Interviewer: What is the target?

Designer: A TusA-related sulfurtransferase from Candidatus Planktophila limnetica, possibly a single domain of it. The binder is a nanobody.

Interviewer: The target sequence is: MKEIDARGLRCPQPIIELSKEVTFMQAGDQVMLHSDDPATEPDLVAWSRMTGNVFDKKSKDLFVITKLSER

The starting nanobody is: EVQLAESGGGLVEPGGSLRLSCAASGRISDFDILGWGRQAPGKQRELVATIYSDGTTRYVDSVKGRFTISRDNAKNTVYLQMNSLKPEDTAVYYCNAARFRSGRPGTDSWGQGTQVTVSS

In silico complex, binder last:
Amino acid sequence: MKEIDARGLRCPQPIIELSKEVTFMQAGDQVMLHSDDPATEPDLVAWSRMTGNVFDKKSKDLFVITKLSER
Amino acid sequence: EVQLAESGGGLVEPGGSLRLSCAASGRISDFDILGWGRQAPGKQRELVATIYSDGTTRYVDSVKGRFTISRDNAKNTVYLQMNSLKPEDTAVYYCNAARFRSGRPGTDSWGQGTQVTVSS
């Protein structure tokens, strides 16, 4: 599973780094996002709604993103 | 809200080239992600190329080495240079701009599209 270290980055940069890796991934592939910006979770909610991809918060600073087949 | 207008589509023979342009009503430097998508008959729209605020570009595998996304911030224009065109590239091509704001929903805007037809 690919890991994206976005710790120290602030909105919108963690989502930008995520998008660079996820947009053209195969459906079902996952990445881990490490981010300590409090805005990341609200940004991921908005990003998930726009793209149709999903995420799961694993801990305070760790998210797992799944690319869905329809996007 | 930004409005996007595509141009440069047309009919071209296989192996040919086209350059698409996307004029934006607002400043494209304000967007985090600029891109091009396409929709072929009977298919869902798919992104094919993206350019990020730091200049990084990404492409779907089927167009790598043939398509190049670029931008001109002074002209508020996004481009897609399409080379070595194949019949499979036949689609309506749409410009896309996305912006994220802390504490606000993101913005995702699409243009009206320009037709590209590749046939002998």

Where is the site?

Designer: It is mostly helical, including target residues Ile15, Ile16, Ser19, Lys20, Glu21, Asp43, Trp47 and Met50, with Cys11, Pro12 and Phe24 in loops. Numbering is sequential along each chain and follows no antibody scheme. All structures and outcomes here are computer predictions, not measurements.

Interviewer: What does the first trial, Phe100Trp in the binder's CDR3, do?

Designer: It is predicted to destabilize the complex greatly. Phe100 rests against the target's hydrophobic Ile15, Trp47 and Met50. The larger tryptophan may be hard to accommodate in this design, but the variant has no reliable pose to confirm that.

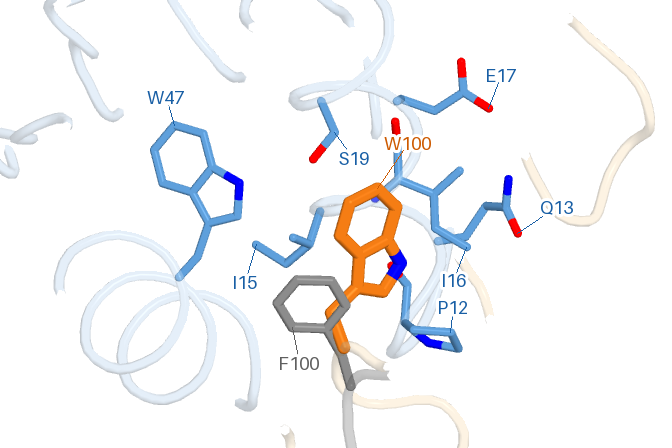
Phe100Trp overlaid on the earlier pose near target Ile15 and Trp47, with the old side chain gray, the new one orange and target residues blue. Throughout, dashed lines are the polar contacts of just the one model drawn; only those that persist from model to model count as bonds in the text.

Interviewer: And Asp32Arg/Tyr59Ile?

Designer: That scores far below the starting design, still the running best. Asp32 in CDR1 lies against the target's Pro12 and Ile16, while Tyr59 in CDR2 only grazes its Phe24. A long, positive arginine might fit that nonpolar patch poorly, but the binding mode is uncertain and either mutation could be responsible.

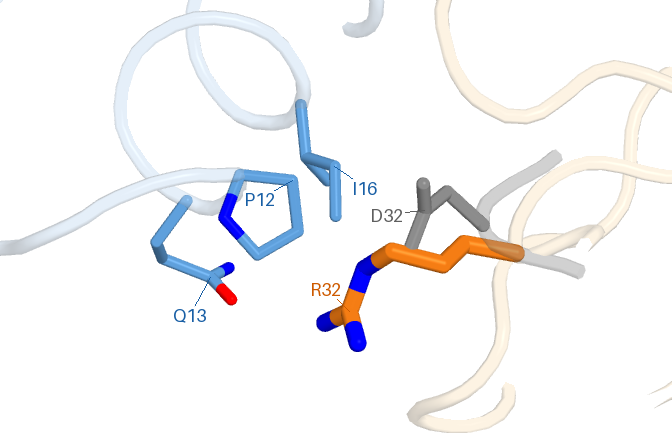
Asp32Arg overlaid on the earlier pose, beside target Pro12, Gln13 and Ile16.

Interviewer: What about Arg58Ile in CDR2?

Designer: The calculation strongly disfavors it. Arg58 forms a salt bridge with the target's Glu21, hydrogen-bonds to its Lys20 backbone and leans on Lys20 and Phe24. Isoleucine keeps the nonpolar contacts but can make neither polar bond. The binder's Leu47 and Thr50 also leave Phe24, and new contacts elsewhere don't compensate. I infer that arginine's charged tip anchors this region.

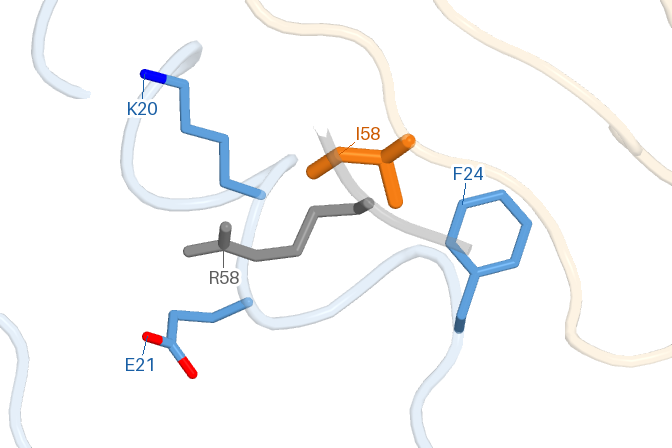
Arg58Ile beside target Lys20, Glu21 and Phe24.

Interviewer: How does Phe100Leu fare?

Designer: It scores about level with the running best and isn't carried forward. Leucine keeps the target's Ile15 and Met50, trading Trp47 for Ile16, while the binder's Asp32 and Tyr52 lose contact with Pro12 and Ile16 respectively. The patch apparently accepts a hydrophobic side chain without a ring.

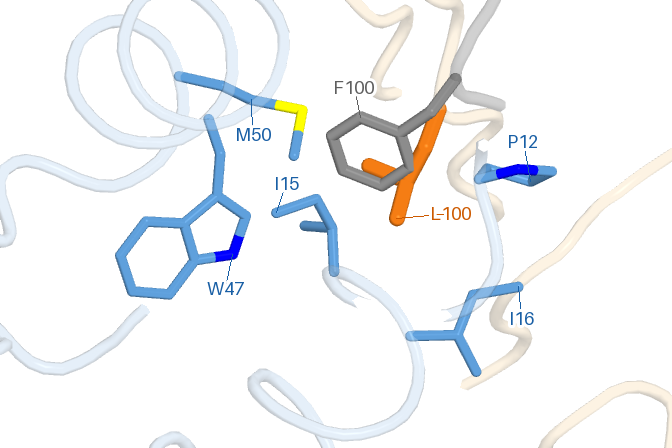
Phe100Leu among target Ile15, Ile16, Trp47 and Met50.

Interviewer: What happens with Thr50Tyr in CDR2?

Designer: It is expected to be a much weaker binder. Thr50 sits against the target's Phe24, whereas the tyrosine appears in a different pose, touching Cys11 and Pro12 and hydrogen-bonding to Asp43. The ring probably doesn't fit where the compact threonine does, and a new hydrogen bond need not repay a rearranged interface.

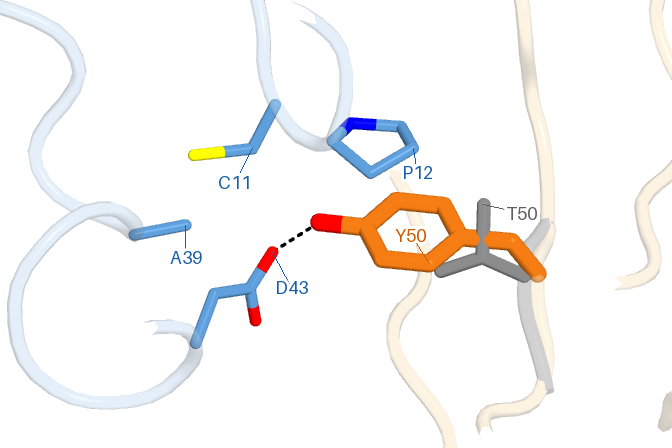
Thr50Tyr with the old binder overlaid on the new pose, near target Cys11, Pro12 and Asp43.

Interviewer: And Tyr52Phe/Arg58His, both in CDR2?

Designer: The pair is heavily disfavored by the calculation, and no dependable pose emerges. Tyr52 covers the target's Ile16, Ser19 and Lys20 and hydrogen-bonds to the Ser19 backbone. Phenylalanine lacks its hydroxyl, while histidine, shorter than arginine and mostly neutral, is a poor partner for Glu21. Since replacing Arg58 alone is already costly, I suspect the histidine.

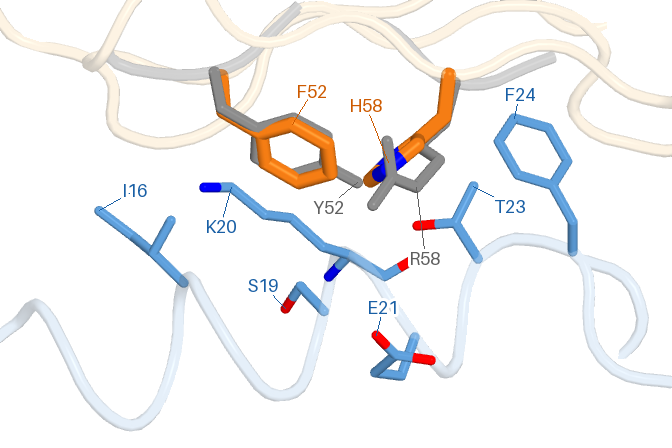
Tyr52Phe/Arg58His near target Ser19, Lys20, Glu21 and Phe24.

Interviewer: What comes of Ile33Tyr/Arg101Lys/Thr107Arg?

Designer: It scores far below the running best. All three positions are peripheral: Ile33 in CDR1 brushes the target's Ser19, and in CDR3, Arg101 skims Cys11 and Asp43 and Thr107 skims Met50. The variant can't be placed reliably, and those faint contacts don't explain the loss.

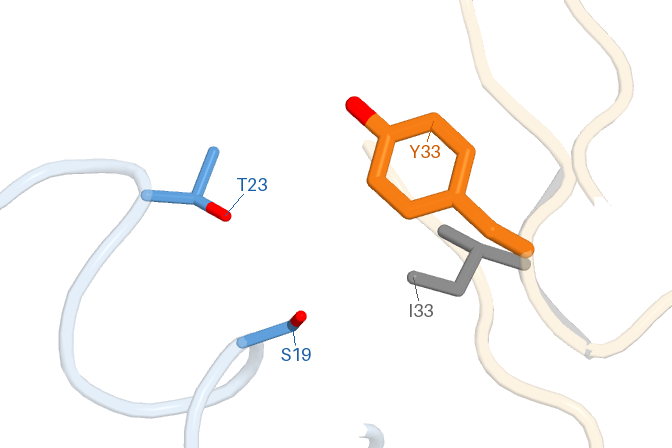
Ile33Tyr overlaid on the earlier pose, near target Ser19 and Thr23.

Interviewer: And Asp54Pro/Phe100Ser/Pro105Lys?

Designer: A large destabilization of the complex is predicted, with no trustworthy pose. Proline removes Asp54's salt bridge to the target's Lys20 and constrains CDR2. Serine is too small and polar to cover Ile15, Trp47 and Met50 as Phe100 does. Pro105 hardly reaches the target's Ala46 but may shape CDR3. Any of these could contribute.

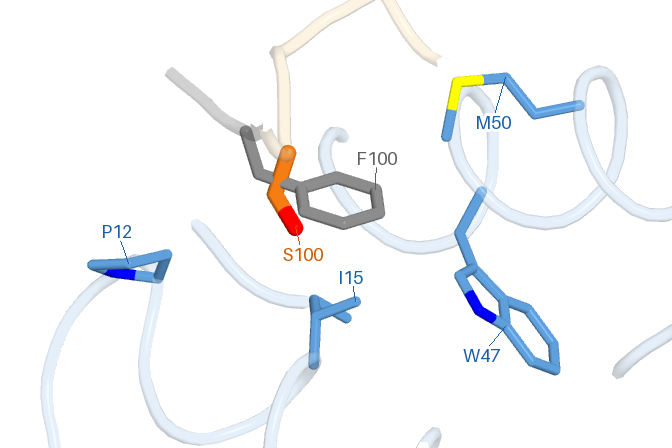
Phe100Ser overlaid on the earlier pose, facing target Ile15, Trp47 and Met50.

Interviewer: How about Tyr52Asp/Ser102Tyr?

Designer: That is expected to be a far weaker binder. Aspartate puts a short, charged group where a ring covers the target's Ile16, Ser19 and Lys20, and tyrosine adds bulk where CDR3's Ser102 meets its Cys11. Lost packing and crowding are both plausible, but the pose is too uncertain to tell.

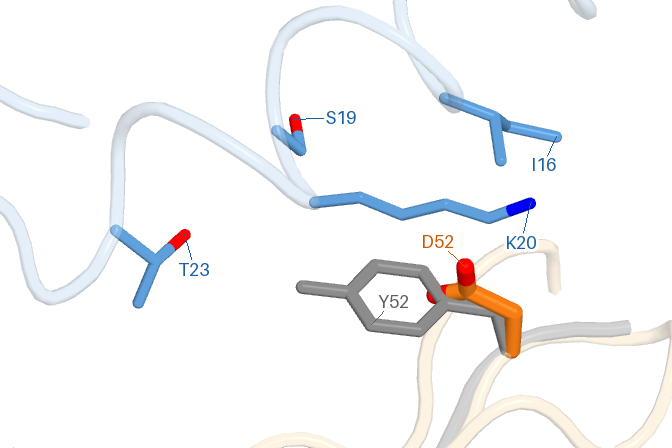
Tyr52Asp overlaid on the earlier pose, beside target Ile16, Ser19 and Lys20.

Interviewer: What does Gly103Leu do in CDR3?

Designer: It scores well below the running best, a large drop, and leaves the binding mode unresolved. Gly103 only brushes the target's Asp43, so contacts say little. Glycine allows backbone angles that other residues resist, and the loop may need that freedom.

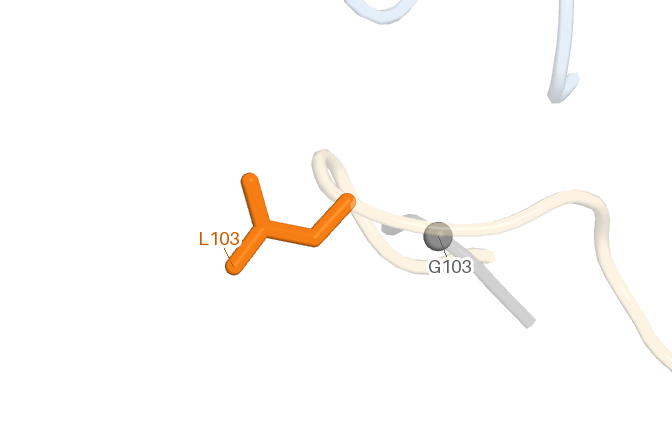
Gly103Leu, with no target residue close enough to be drawn.

Interviewer: And Asp54Thr/Gly103Ala/Pro105Lys?

Designer: The calculation disfavors it sharply, again without a credible pose. Threonine removes a negative charge near the target's Glu17, but also the salt bridge with its Lys20. The other mutations replace a glycine and a proline that scarcely meet the target but may set CDR3's shape. Their effects can't be separated.

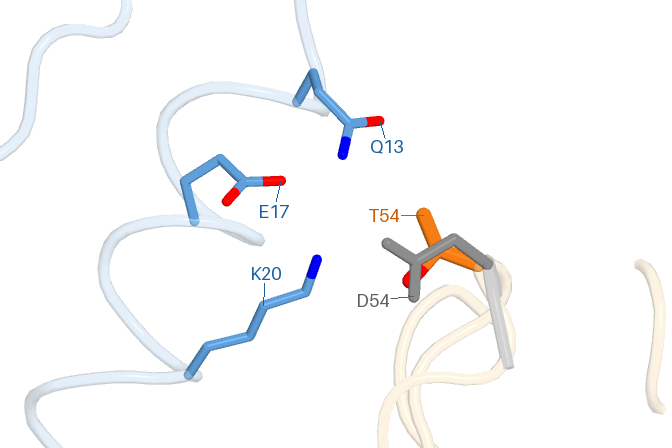
Asp54Thr overlaid on the earlier pose, near target Glu17 and Lys20.

Interviewer: What about Tyr52Gly?

Designer: It is predicted to destabilize the complex severely. Glycine offers neither a ring to cover the target's Ile16, Ser19 and Lys20 nor a hydroxyl for the Ser19 backbone. No convincing pose remains, but as a lone mutation it suggests that this side chain matters.

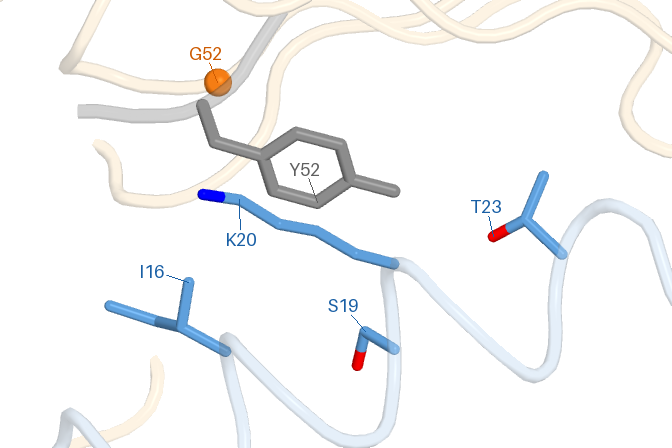
Tyr52Gly beside target Ile16, Ser19 and Lys20.

Interviewer: How does Asp108Glu in CDR3 fare?

Designer: It scores above the starting design and becomes the running best. Asp108 touches the target's Met50. Glutamate keeps that contact and adds a salt bridge with its Arg71, probably because the extra methylene carries the same charge farther.

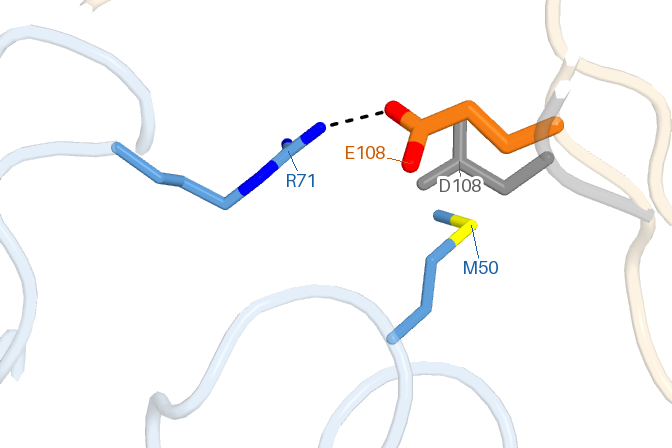
Asp108Glu beside target Met50 and Arg71.

Interviewer: On that design, what does Asp32Asn/Tyr52Phe/Thr107Tyr do?

Designer: It is predicted to stabilize the complex, and all three mutations pass into the running best. Asn32 keeps the target's Ile16 but loses Pro12. Phe52 gives up the Ser19 hydrogen bond, stays against Ser19 and Lys20, and touches Ile16, which Tyr52 misses in the Glu108 design. Tyr107, like threonine, only grazes Met50. The binder's Ser102 and Gly103 backbone gain hydrogen bonds to the target's Asp43. No mutation can take sole credit, but the hydroxyl at 52 appears dispensable here.

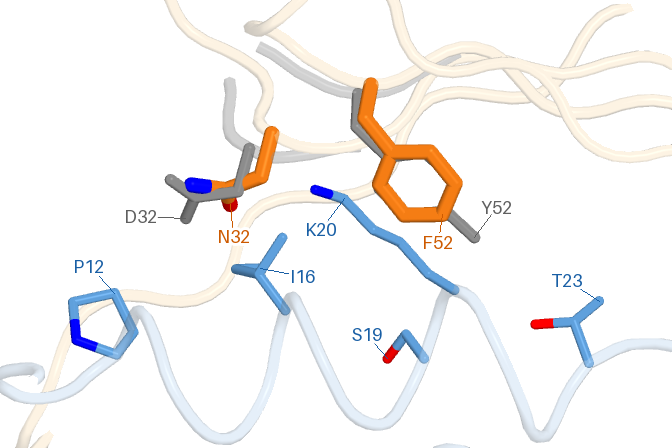
Tyr52Phe and Asp32Asn near target Pro12, Ile16, Ser19 and Lys20.

Interviewer: And Glu108Gln?

Designer: It is expected to be a much weaker binder than the running best. Glutamine has similar length and still touches the target's Met50, but without the charge it loses the Arg71 salt bridge. Other contacts go too, including binder Ser102's hydrogen bond to target Asp43. Together with the aspartate result, this suggests that both charge and reach count.

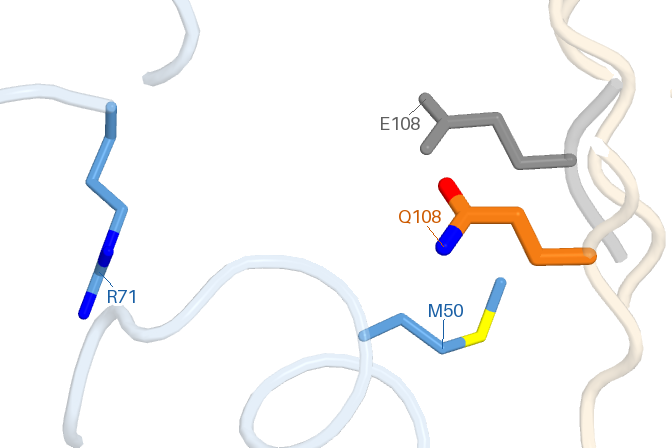
Glu108Gln beside target Met50 and Arg71.

Interviewer: What happens with Arg58Ile/Phe100Trp?

Designer: It scores far below the running best and can't be positioned with confidence. Isoleucine forfeits the polar bonds to the target's Glu21 and Lys20, while tryptophan enlarges a ring that now touches Ile15, Ile16, Trp47 and Met50. Each is disfavored alone in the starting design, so this trial can't apportion the loss.

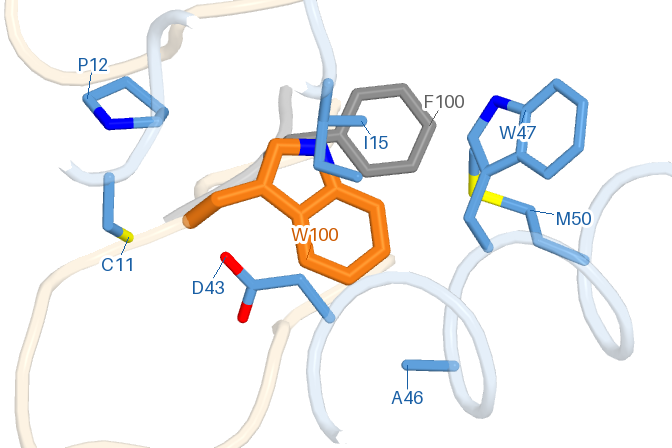
Phe100Trp near target Ile15, Asp43, Trp47 and Met50.

Interviewer: And Arg58Ile/Tyr107Ser?

Designer: That pair is predicted to destabilize the complex greatly, leaving the pose in doubt. Serine replaces a tyrosine with only a glancing contact to the target's Met50, whereas isoleucine again removes the Glu21 salt bridge and Lys20 hydrogen bond. Losing Arg58 seems the likelier cause.

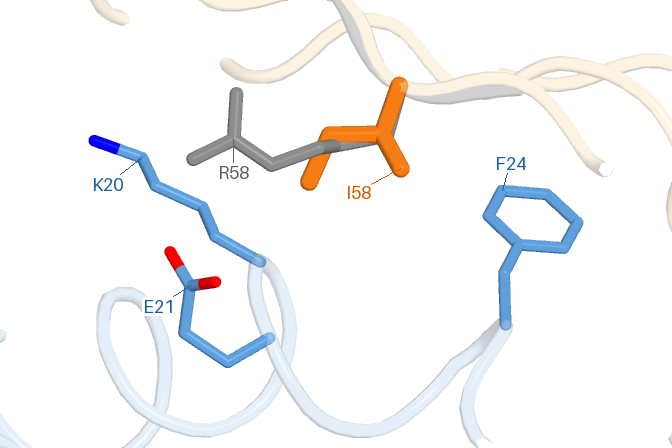
Arg58Ile overlaid on the earlier pose, near target Lys20, Glu21 and Phe24.

Interviewer: What about Asn32Asp/Phe100Trp?

Designer: The calculation favors it, making it the running best. The restored Asp32 touches the target's Pro12 again, alongside Ile16. Trp100 keeps Ile15, Trp47 and Met50, leaves Ile16, and reaches Asp43, hydrogen-bonding to its backbone, which phenylalanine's ring cannot do. Elsewhere, Arg58 stops leaning on the target's Lys20 but retains its polar bonds, and Asp54 no longer sits close to the like-charged Glu17.

Neither mutation is isolated here. The strongly disfavored variant in the first trial also has Asp32 and Trp100, so tryptophan's fit seems to depend on some combination of Phe52, Tyr107 and Glu108.

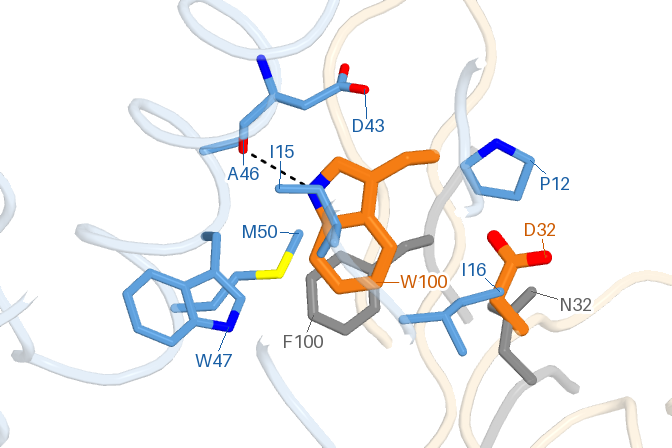
Phe100Trp and Asn32Asp near target Pro12, Ile16, Asp43, Trp47 and Met50.

Interviewer: Which design is best overall?

Designer: That last one, which carries Tyr52Phe/Phe100Trp/Thr107Tyr/Asp108Glu relative to the start. It scores far above the starting design, with a confidently predicted interface.

Its sequence is: EVQLAESGGGLVEPGGSLRLSCAASGRISDFDILGWGRQAPGKQRELVATIFSDGTTRYVDSVKGRFTISRDNAKNTVYLQMNSLKPEDTAVYYCNAARWRSGRPGYESWGQGTQVTVSS

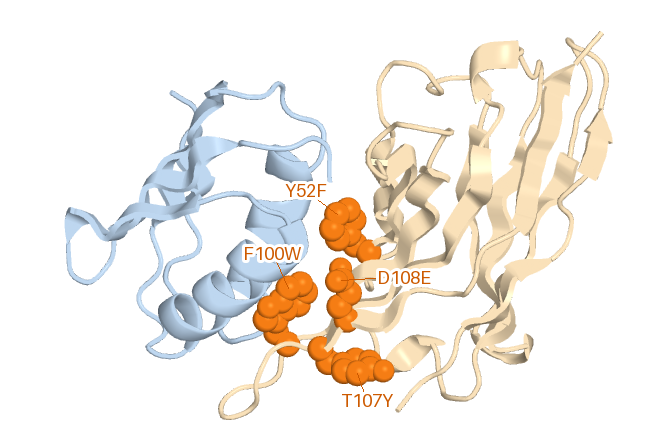
The final complex, with the target pale blue, the binder pale orange and the side chains that differ from the start as orange spheres.

Interviewer: So what does this target want from a binder?

Designer: The predictions favor hydrophobic cover flanked by well-placed charges. Binder position 100 needs a sizeable nonpolar side chain for the target's Ile15, Trp47 and Met50. Phenylalanine and leucine are comparable in the starting design, and tryptophan is favored only in the later setting. Position 52 suits an aromatic ring against Ser19 and Lys20. The target's Phe24 is met by a compact Thr50, along with framework Leu47 and Val60.

Among the charges, the predictions favor Arg58 facing the target's Glu21, Asp54 facing Lys20, though that is never tested alone, and glutamate at 108. Its Arg71 salt bridge is absent from the final model, so that explanation stays tentative.

They argue against replacing Arg58, neutralizing Glu108, stripping the ring from 52, or putting bulk at Thr50 or Gly103, even though that glycine hardly meets the target.